The target is a response regulator transcription factor from Spirosoma.

Target sequence: MATQILLIEDDVQMRENVAELLTLQGFQVETATNGREGISQALVHSPDLILCDIMMPEVSGYQVLEVVRSNRLISKVPFIFLTAKSDPTDLRRGMELGADDYLTKPFTLQNLLNTIESQLK

Starting nanobody, numbered sequentially along the chain: QVQLQESGGGLVQAGGSLRLSCAASGSISSDAIMGWYRQAPGKQREFVAISVLGNTFYAGSVKGRFTISRDNAKNTVYLQMNSLEPEDTAVYYCNVFEGREDYWGQGTQVTVSA

Here is the predicted structure of the unmutated complex.
């Protein structure tokens, strides 16, 4: 069965490009356009892995992570942040909240796949 | 089908407090995201606060002054607004988000005078 990935990304071009790339690699991809939708879709679909942008309006990736980790059914789902380079405070906060890894934008397809596969093993 | 009714708005002087309530008619999952948004004249509707699975999140402009709370048994969400400022003047809307669907109330006016 195909691995189900939830991609939470508010930038339409990034979201569509990443979803297309992952679909071509054989993943089943659900998308969410903001953090609130991401929370709802995570609860409904119970994905095998979550890719989530950090900086989103209203509900940030950190807040999505907090909700995911607070729910017994999905608290252990691998959660990878997509982050802009540069802010060590953001990385430390993510580690304290229980993120499994991060991937700095811009990233190559190979970096994306390596990061995903490392969390699925 | 969810219908939402806000109450508790009104006129208050700066520094004052109000408590908004929003009662939902219909079945709402405990997993639903309930929240408050507001719209000042001539501006876009903006996020104020949400509650989901015991987690609460606030817009930066209201954090520390506003508190969202939720009573799942009554299908009701509240917004306690303290230390109100004229910039908080807006129509406040209750929202329920579940799946990919938004349900909105009709709004309640909050006016904060200097």
């Amino acid at each position: 069965m195909a691995t189900q990935i939830l991609l939470i990304e508010d930038d339409v071009q990034m979201r569509e490009n990443v979803a297309e790339l992952l679909t071509l690699q054989g993943f089943q991809v659900e998308t969410a356009t903001n953090g609130r939708e991401g929370i709802s879709q995570a609860l409904v679909h119970s994905p095998d892995l979550i890719l989530c942008d950090i900086m989103m309006p209203e509900v940030s990736g950190y807040q999505v992570l907090e909700v995911v980790r607070s729910n017994r059914l999905i608290s252990k789902v691998p959660f990878i942040f997509l982050t802009a380079k540069s802010d060590p405070t953001d990385l430390r906060r993510g580690m304290e909240l229980g993120a499994d890894d991060y991937l700095t934008k811009p990233f190559t397809l190979q970096n994306l796949l390596n990061t995903i596969e490392s969390q699925l093993k | 089908q969810v219908q939402l009714q806000e109450s508790g708005g009104g006129l208050v002087q700066a520094g004052g407090s109000l408590r908004l309530s929003c009662a939902a008619s219909g079945s709402i999952s405990s997993d639903a995201i309930m929240g408050w948004y507001r719209q000042a004249p001539g501006k876009q509707r903006e996020f104020v606060a949400i509650s989901v699975l015991g987690n609460t999140f606030y817009a930066g402009s209201v954090k520390g002054r506003f508190t969202i709370s939720r009573d799942n048994a009554k299908n009701t969400v509240y917004l306690q607004m303290n230390s109100l400022e004229p910039e908080d003047t807006a129509v406040y809307y209750c929202n329920v988000f579940e799946g990919r669907e938004d349900y909105w109330g009709q709004g309640t006016q909050v006016t904060v005078s200097a």

All structures here are computed, and every verdict on binding is a prediction drawn from the modelled interface, not a measurement.

## Candidate 1

Problem: What happens when the starting nanobody, the first parent, has glutamine in place of Ile33, histidine in place of Arg100 and glutamine in place of Asp102?

Solution: It is predicted to bind far more weakly, with no reliable pose. In the parent, CDR1's Ile33 packs against target Arg36 and Ile39. In CDR3, Arg100 forms a salt bridge with target Glu37 and hydrogen bonds to Gln41 and the Thr31 backbone, while Asp102 pairs with target Arg36. Losing hydrophobic packing and complementary charges may both matter, but their shares cannot be separated.

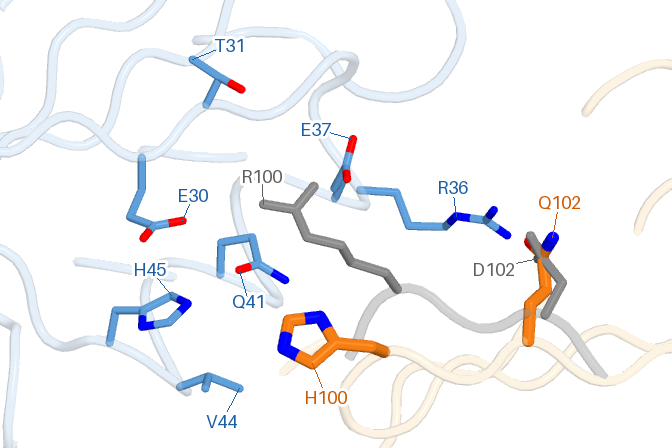
Histidine in place of Arg100 and glutamine in place of Asp102, laid onto the parent's pose near target Arg36, Glu37 and Gln41, with old side chains gray, new ones orange and target residues blue. Dashes in these pictures mark polar contacts in a single prediction; a bond that most other predictions lack is treated as absent in the text.

## Candidate 2

Problem: How does the nanobody fare with tyrosine in place of Glu98, in CDR3?

Solution: The predicted effect is negative. Either side chain only grazes target Ser40, and the binder's Arg100 loses its hydrogen bond to target Gln41. In this parent, the ring seems to disturb the loop without finding a surface to rest on.

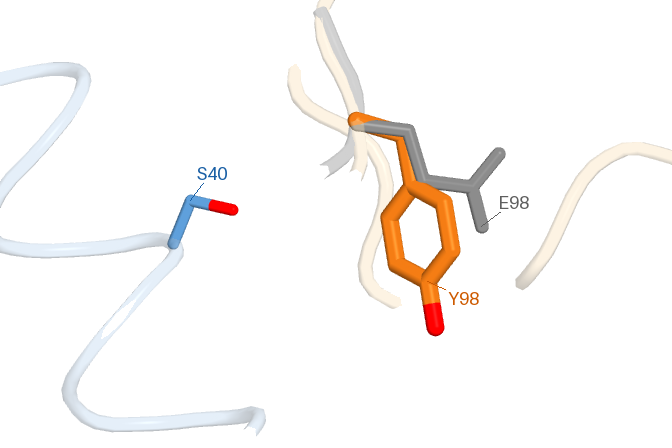
Tyrosine in place of Glu98, with target Ser40.

## Candidate 3

Problem: What comes of isoleucine in place of both Leu53 and Phe57, with proline in place of Phe97?

Solution: Predicted binding is much weaker, and the complex cannot be modelled with confidence. The parent's CDR2 rests Leu53 on target Leu43 and Asn71, and Phe57 on target Gln63 and Val67. Its Phe97, in CDR3, covers target Arg36, Glu37 and Ser40. Reshaping all these side chains probably spoils the fit, and proline may also constrain the loop.

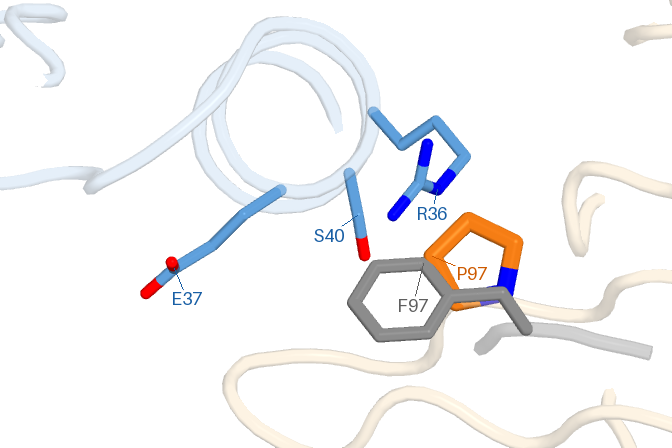
Proline in place of Phe97, with target Arg36, Glu37 and Ser40.

## Candidate 4

Problem: What does leucine in place of Asp31, in CDR1, do?

Solution: Predicted binding stays about the same, and the parent is kept. Leucine is a natural partner for the target's hydrophobic Leu43, but here it only brushes that residue, as aspartate does.

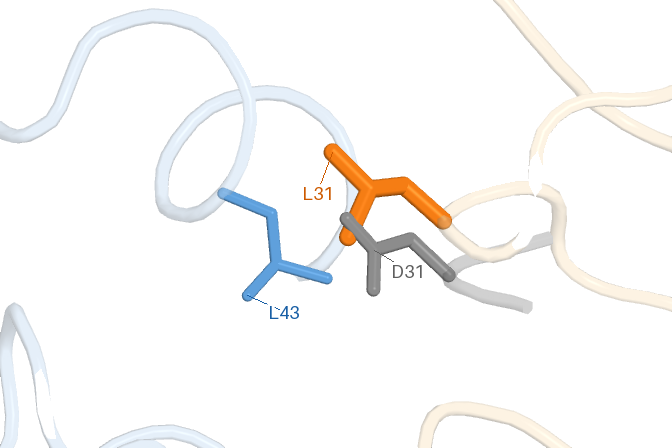
Leucine in place of Asp31, with target Leu43.

## Candidate 5

Problem: What follows from asparagine in place of Asp31, proline in place of Leu53 and leucine in place of Asn55?

Solution: This candidate is predicted to bind much more weakly. The binder's Asn31 now packs on target Leu43, and its Ile33 reaches target Ser40. In CDR2, however, Pro53 keeps target Leu43 but loses Asn71. Leu55 retains Asn55's packing on target Val67, gives up its hydrogen bond to Ser70 and lies against Glu66. A stiffened loop or a nonpolar group beside that acid could be responsible, though neither is tested alone.

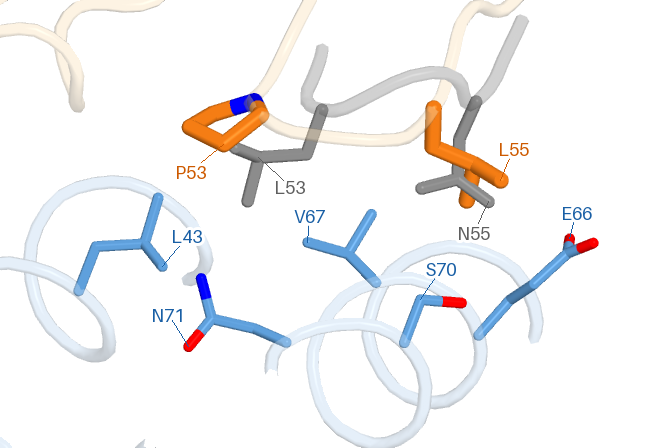
Leucine in place of Asn55 and proline in place of Leu53, with target Leu43, Glu66, Val67, Ser70 and Asn71.

## Candidate 6

Problem: What is the effect of leucine in place of Asp31, lysine in place of Asn55 and leucine in place of Phe97?

Solution: The candidate is predicted to bind more tightly and becomes the parent, carrying all three substitutions forward. Lys55 trades the hydrogen bond to target Ser70 for a salt bridge with Glu66, while packing on Glu66 and Val67. Lysine suits such a site, with a hydrocarbon stem for the valine and a positive tip for the acid.

Leu31 now packs on target Leu43, and the binder's Ile33 gains target Ser40. Leu97 keeps target Arg36 and Ser40 but leaves Glu37, and the binder's Arg100 loses its hydrogen bond to target Gln41. Leu31 alone made no difference earlier, but no single substitution can be credited with the gain.

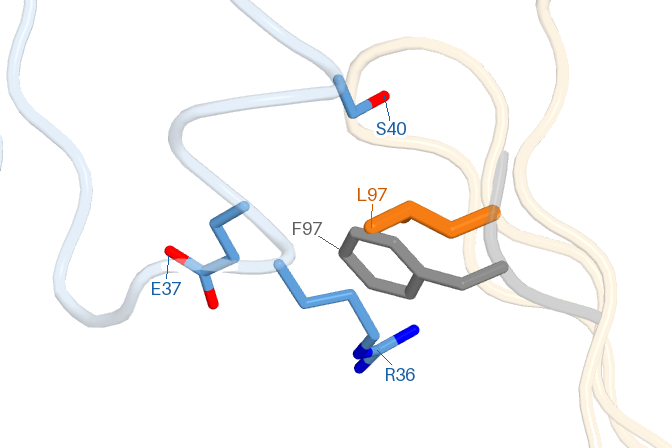
Leucine in place of Phe97, with target Arg36, Glu37 and Ser40.

## Candidate 7

Problem: How do isoleucine in place of Leu31, glutamate in place of Gly99 and tyrosine in place of Asp102 affect the new parent?

Solution: The predicted effect is strongly negative, despite several new contacts. Ile31 adds target Val44 to Leu43. Glu99 also reaches Val44 and keeps glycine's backbone hydrogen bond to target Ser40, but loses the one to Gln41. Tyr102 packs on and hydrogen bonds to target Glu37, replacing the salt bridge with Arg36. Elsewhere, the binder's Ile33 gains a backbone hydrogen bond to target Arg36, and its Tyr37 bonds to target Glu58. The lost charge pair and lost glycine may outweigh these additions.

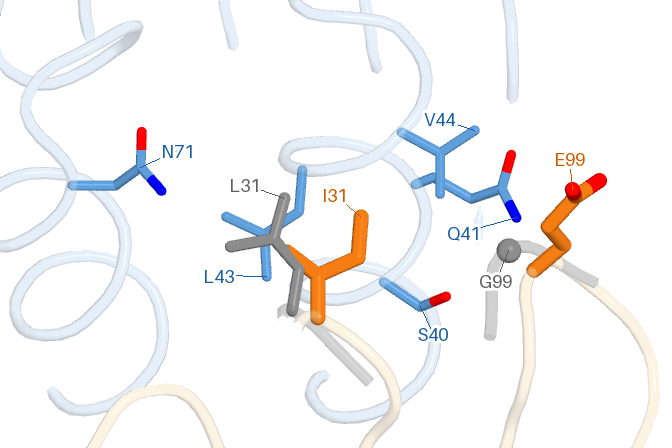
Glutamate in place of Gly99 and isoleucine in place of Leu31, with target Ser40, Gln41, Leu43 and Val44.

## Candidate 8

Problem: What changes with glutamine in place of Leu97?

Solution: Binding is predicted to be far weaker. Gln97 still packs on target Arg36 and Ser40 and even adds a hydrogen bond to Arg36. Yet the binder's Val52 leaves target Ile39, Gly99 loses its bond to target Gln41, and Arg100 loses its bond to the target's Thr31 backbone. The site appears to prefer a nonpolar side chain, perhaps because an amide is costly to strip of water.

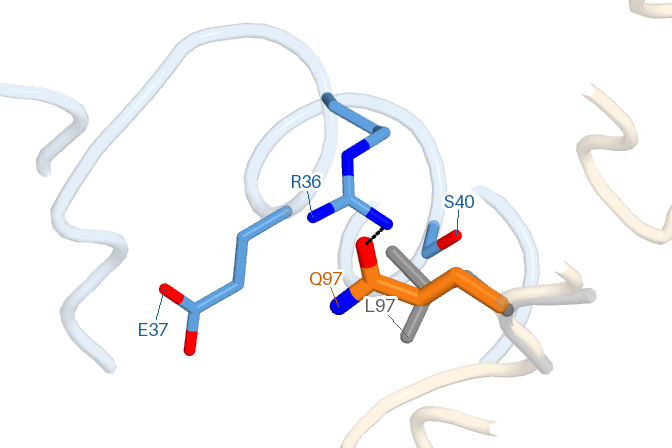
Glutamine in place of Leu97, with target Arg36, Glu37 and Ser40.

## Candidate 9

Problem: What about isoleucine in place of Leu53, by itself?

Solution: This candidate is predicted to bind more weakly. Ile53 keeps leucine's packing on target Leu43 and Asn71 and adds Val67, so the contacts do not explain the decline. Branching next to the backbone may suit this part of CDR2 less well.

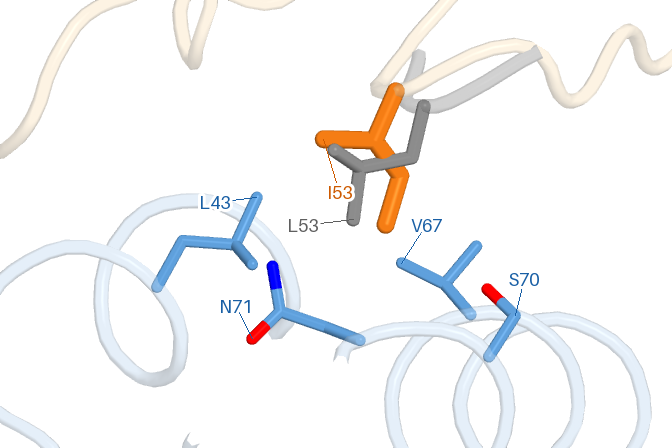
Isoleucine in place of Leu53, with target Leu43, Val67, Ser70 and Asn71.

## Candidate 10

Problem: How does serine in place of Arg100 compare?

Solution: The prediction is essentially unchanged, and arginine stays. In this parent, Arg100 forms a salt bridge with target Glu30, bonds to the Thr31 backbone and packs on Gln41. Serine merely skims Gln41, and the binder's Gly99 also loses its bond to that residue. Arginine's contacts seem to add little, possibly because water competes for them.

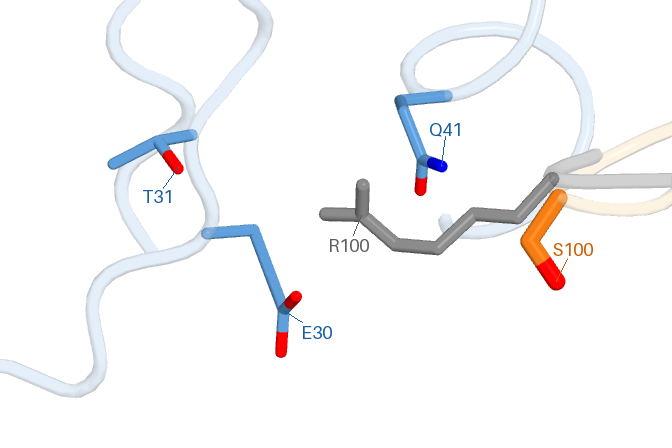
Serine in place of Arg100, with target Glu30, Thr31 and Gln41.

## Candidate 11

Problem: What results from phenylalanine in place of Leu31, leucine in place of Phe57 and tyrosine in place of Glu98?

Solution: The predicted effect is large and negative, and no trustworthy pose emerges. Position 31, which packs on target Leu43, grows bulkier, as does position 98, which grazes target Ser40. Position 57 loses the ring that covers target Gln63 and Val67. That loss is a plausible cause, but it is not isolated here.

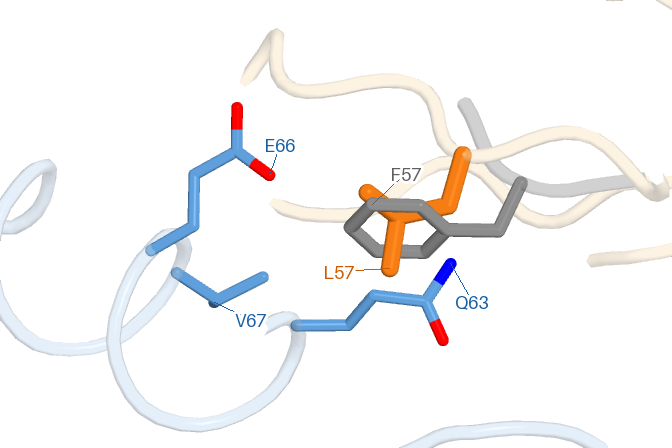
Leucine in place of Phe57, with target Gln63, Glu66 and Val67.

## Candidate 12

Problem: How does the parent respond to asparagine in place of Phe57?

Solution: It is predicted to bind far more weakly. Asn57 packs on target Gln63 and hydrogen bonds to it and to the Glu58 backbone, but no longer covers Val67. The binder's Gly99 and Arg100 also lose their hold on target Gln41. Polar bonds apparently cannot replace a broad hydrophobic ring on this helix.

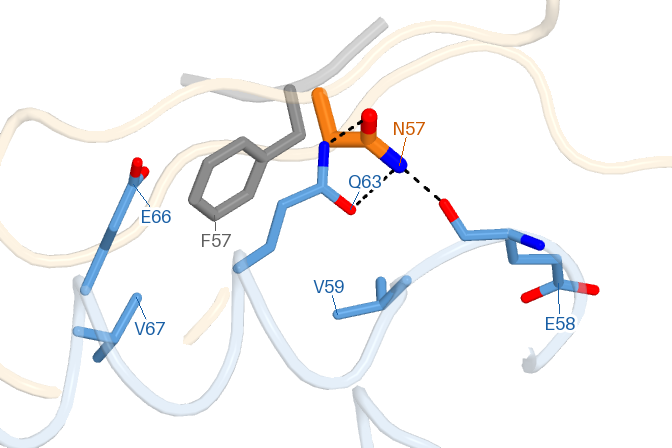
Asparagine in place of Phe57, with target Glu58, Gln63 and Val67.

## Candidate 13

Problem: What does asparagine in place of Gly99 bring?

Solution: The predicted effect is negative. Glycine's backbone hydrogen bonds to target Ser40 and Gln41 disappear, and asparagine makes only glancing contact with Ser40 and Val44. The binder's Val52 also leaves target Ile39, and its Arg100 releases the target's Thr31 backbone. Having no side chain may let glycine seat CDR3 closely against the helix.

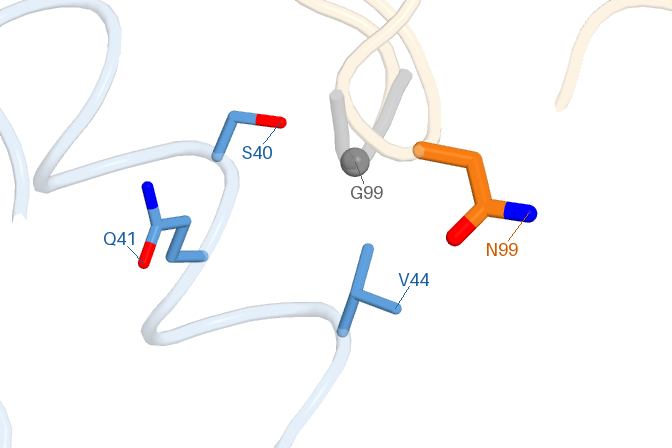
Asparagine in place of Gly99, with target Ser40, Gln41 and Val44.

## Candidate 14

Problem: What happens with leucine in place of Val52, valine in place of Phe57 and asparagine in place of Arg100?

Solution: Much weaker binding is predicted, without a dependable pose. The parent's Val52, in CDR2, fits against target Ile39 and Val67, where leucine may be too large, and Val57 offers much less surface than the ring. Since serine was tolerated at position 100, the CDR2 substitutions are the likelier causes.

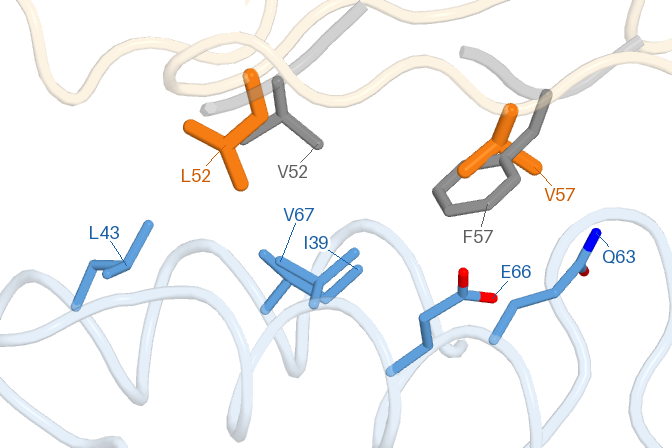
Leucine in place of Val52 and valine in place of Phe57, with target Ile39, Gln63 and Val67.

## Candidate 15

Problem: How does a candidate fare with phenylalanine in place of Val52, valine in place of Leu97 and asparagine in place of Asp102?

Solution: It is predicted to bind far more weakly, and its placement on the target is uncertain. Phe52 could crowd target Ile39 and Val67, Val97 has less reach toward target Arg36 and Ser40, and Asn102 lacks the charge for a salt bridge with Arg36. Any of these could contribute.

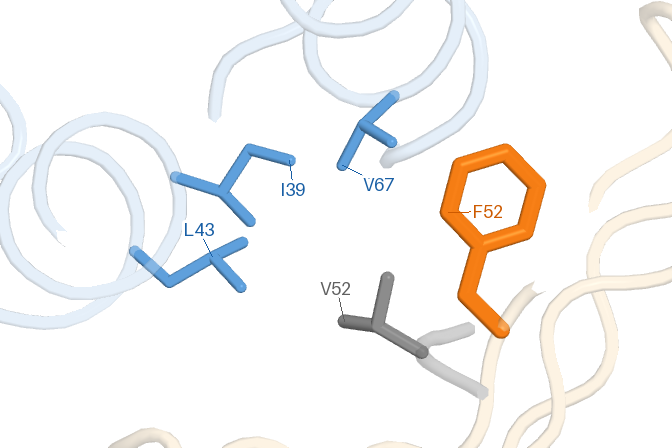
Phenylalanine in place of Val52, with target Ile39, Leu43 and Val67.

## Candidate 16

Problem: What does tyrosine in place of Glu98 do in the current parent?

Solution: The predicted effect is positive, and this candidate becomes the parent. Where glutamate only grazes target Ser40, tyrosine packs on Val44, giving that hydrophobic residue an aromatic partner, although the binder's Arg100 loses its bond to the target's Thr31 backbone. The same substitution was unfavorable in the starting nanobody, where the ring did not pack on Val44. The substitutions adopted since, perhaps neighboring Leu97, seem to let it settle differently.

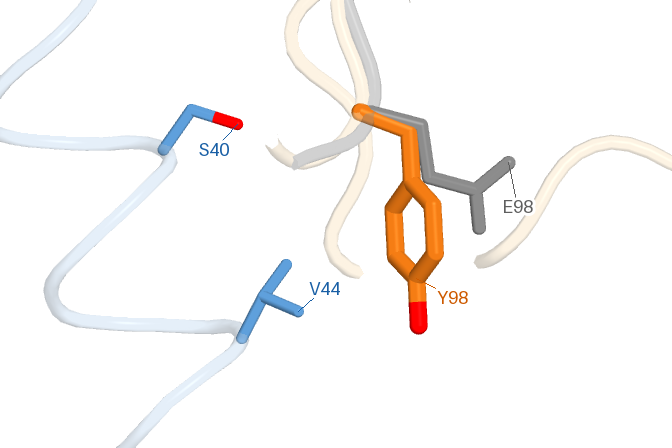
Tyrosine in place of Glu98, with target Ser40 and Val44.

## Candidate 17

Problem: What comes of serine in place of Phe57, tryptophan in place of Asn95 and tyrosine in place of Leu97?

Solution: Predicted binding falls sharply, and no convincing pose is found. Serine removes the ring that in this parent spans target Gln63, Glu66 and Val67. In CDR3, Asn95 hydrogen bonds to target Arg36 and Leu97 packs on it and Ser40, so large aromatics at both positions may crowd the arginine. The effects cannot be told apart.

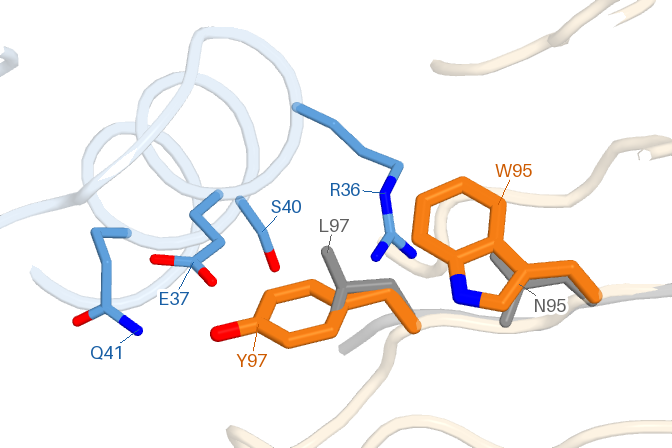
Tyrosine in place of Leu97 and tryptophan in place of Asn95, laid onto the parent's pose near target Arg36, Glu37 and Ser40.

## Candidate 18

Problem: What is the effect of valine in place of Gly99?

Solution: The candidate is predicted to bind more weakly. Val99 keeps the backbone hydrogen bond to target Ser40 and adds packing on Val44, but the binder's Arg100 comes away from target Gln41. As with asparagine, a side chain here may hinder a loop shape that glycine allows.

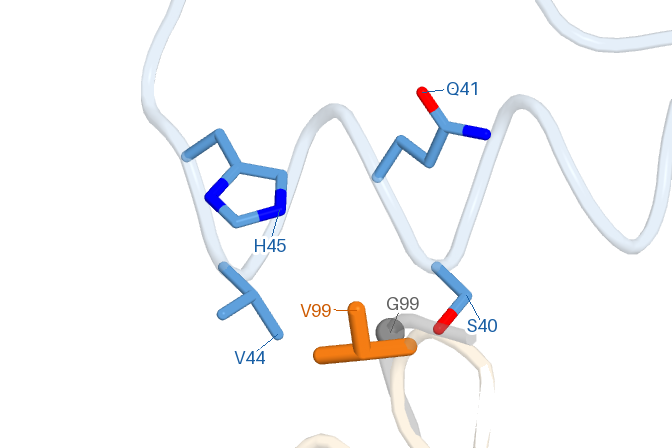
Valine in place of Gly99, with target Ser40, Gln41 and Val44.

## Candidate 19

Problem: What follows from phenylalanine in place of Leu53, arginine in place of Leu97 and threonine in place of Gly99?

Solution: The predicted effect is strongly negative, with no pose that can be trusted. Phe53 adds bulk where leucine meets target Leu43 and Asn71, Arg97 brings a positive charge toward target Arg36, and Thr99 replaces the glycine bonded to target Ser40. Crowding, repulsion and loop strain are all possible causes.

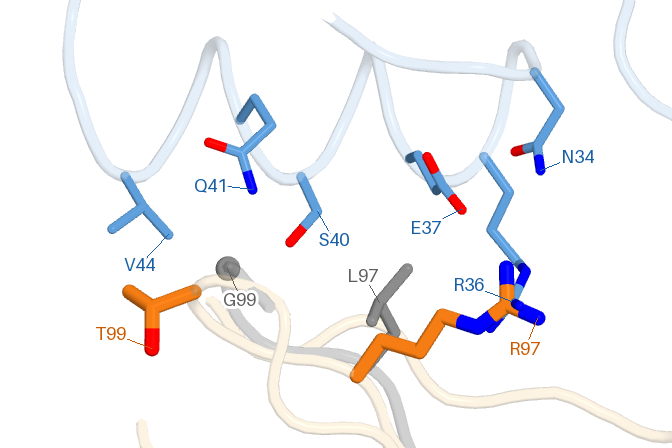
Arginine in place of Leu97 and threonine in place of Gly99, laid onto the parent's pose near target Arg36, Ser40 and Val44.

## What the predictions favor

The best design is candidate 16, with leucine in place of Asp31, lysine in place of Asn55, leucine in place of Phe97 and tyrosine in place of Glu98. It is predicted to bind far more tightly than the starting nanobody, and its interface is modelled with confidence.

Final sequence: QVQLQESGGGLVQAGGSLRLSCAASGSISSLAIMGWYRQAPGKQREFVAISVLGKTFYAGSVKGRFTISRDNAKNTVYLQMNSLEPEDTAVYYCNVLYGREDYWGQGTQVTVSA

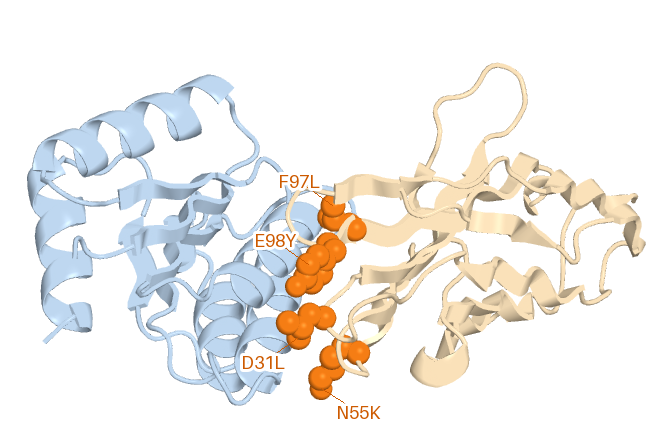
The whole final complex, with the target pale blue, the binder pale orange and the side chains that differ from the start as orange spheres.

The predictions favor well-fitted nonpolar side chains along the target's two contacted helices. On one, the binder's Ile33 and Leu97 cover target Arg36 and Ser40, its Leu31 and Leu53 meet target Leu43, and its Tyr98 helps when it can reach target Val44. On the other, the binder's Phe57 lies across target Gln63, Glu66 and Val67. Its Val52 links the two through target Ile39 and Val67, and framework Phe47 rests on target Glu58.

Around this packing, the favored design matches the target's charges. Target Arg36 receives a salt bridge from the binder's Asp102 and hydrogen bonds from its Tyr37 and Asn95, while target Glu66 pairs with the binder's Lys55, though none of these is tested alone. The binder's position 99 is best left as glycine, with its backbone bonded to target Ser40, whereas position 100 accepts serine about as well as arginine.

The predictions argue against small polar residues at binder position 57, glutamine at 97, isoleucine at 53 and side chains at 99. Enlarging Val52 or removing the charge of Asp102 also looks risky, on evidence from combined substitutions only. Extra contacts do not by themselves improve predicted binding, and a substitution that is unfavorable in one parent can be favorable in another.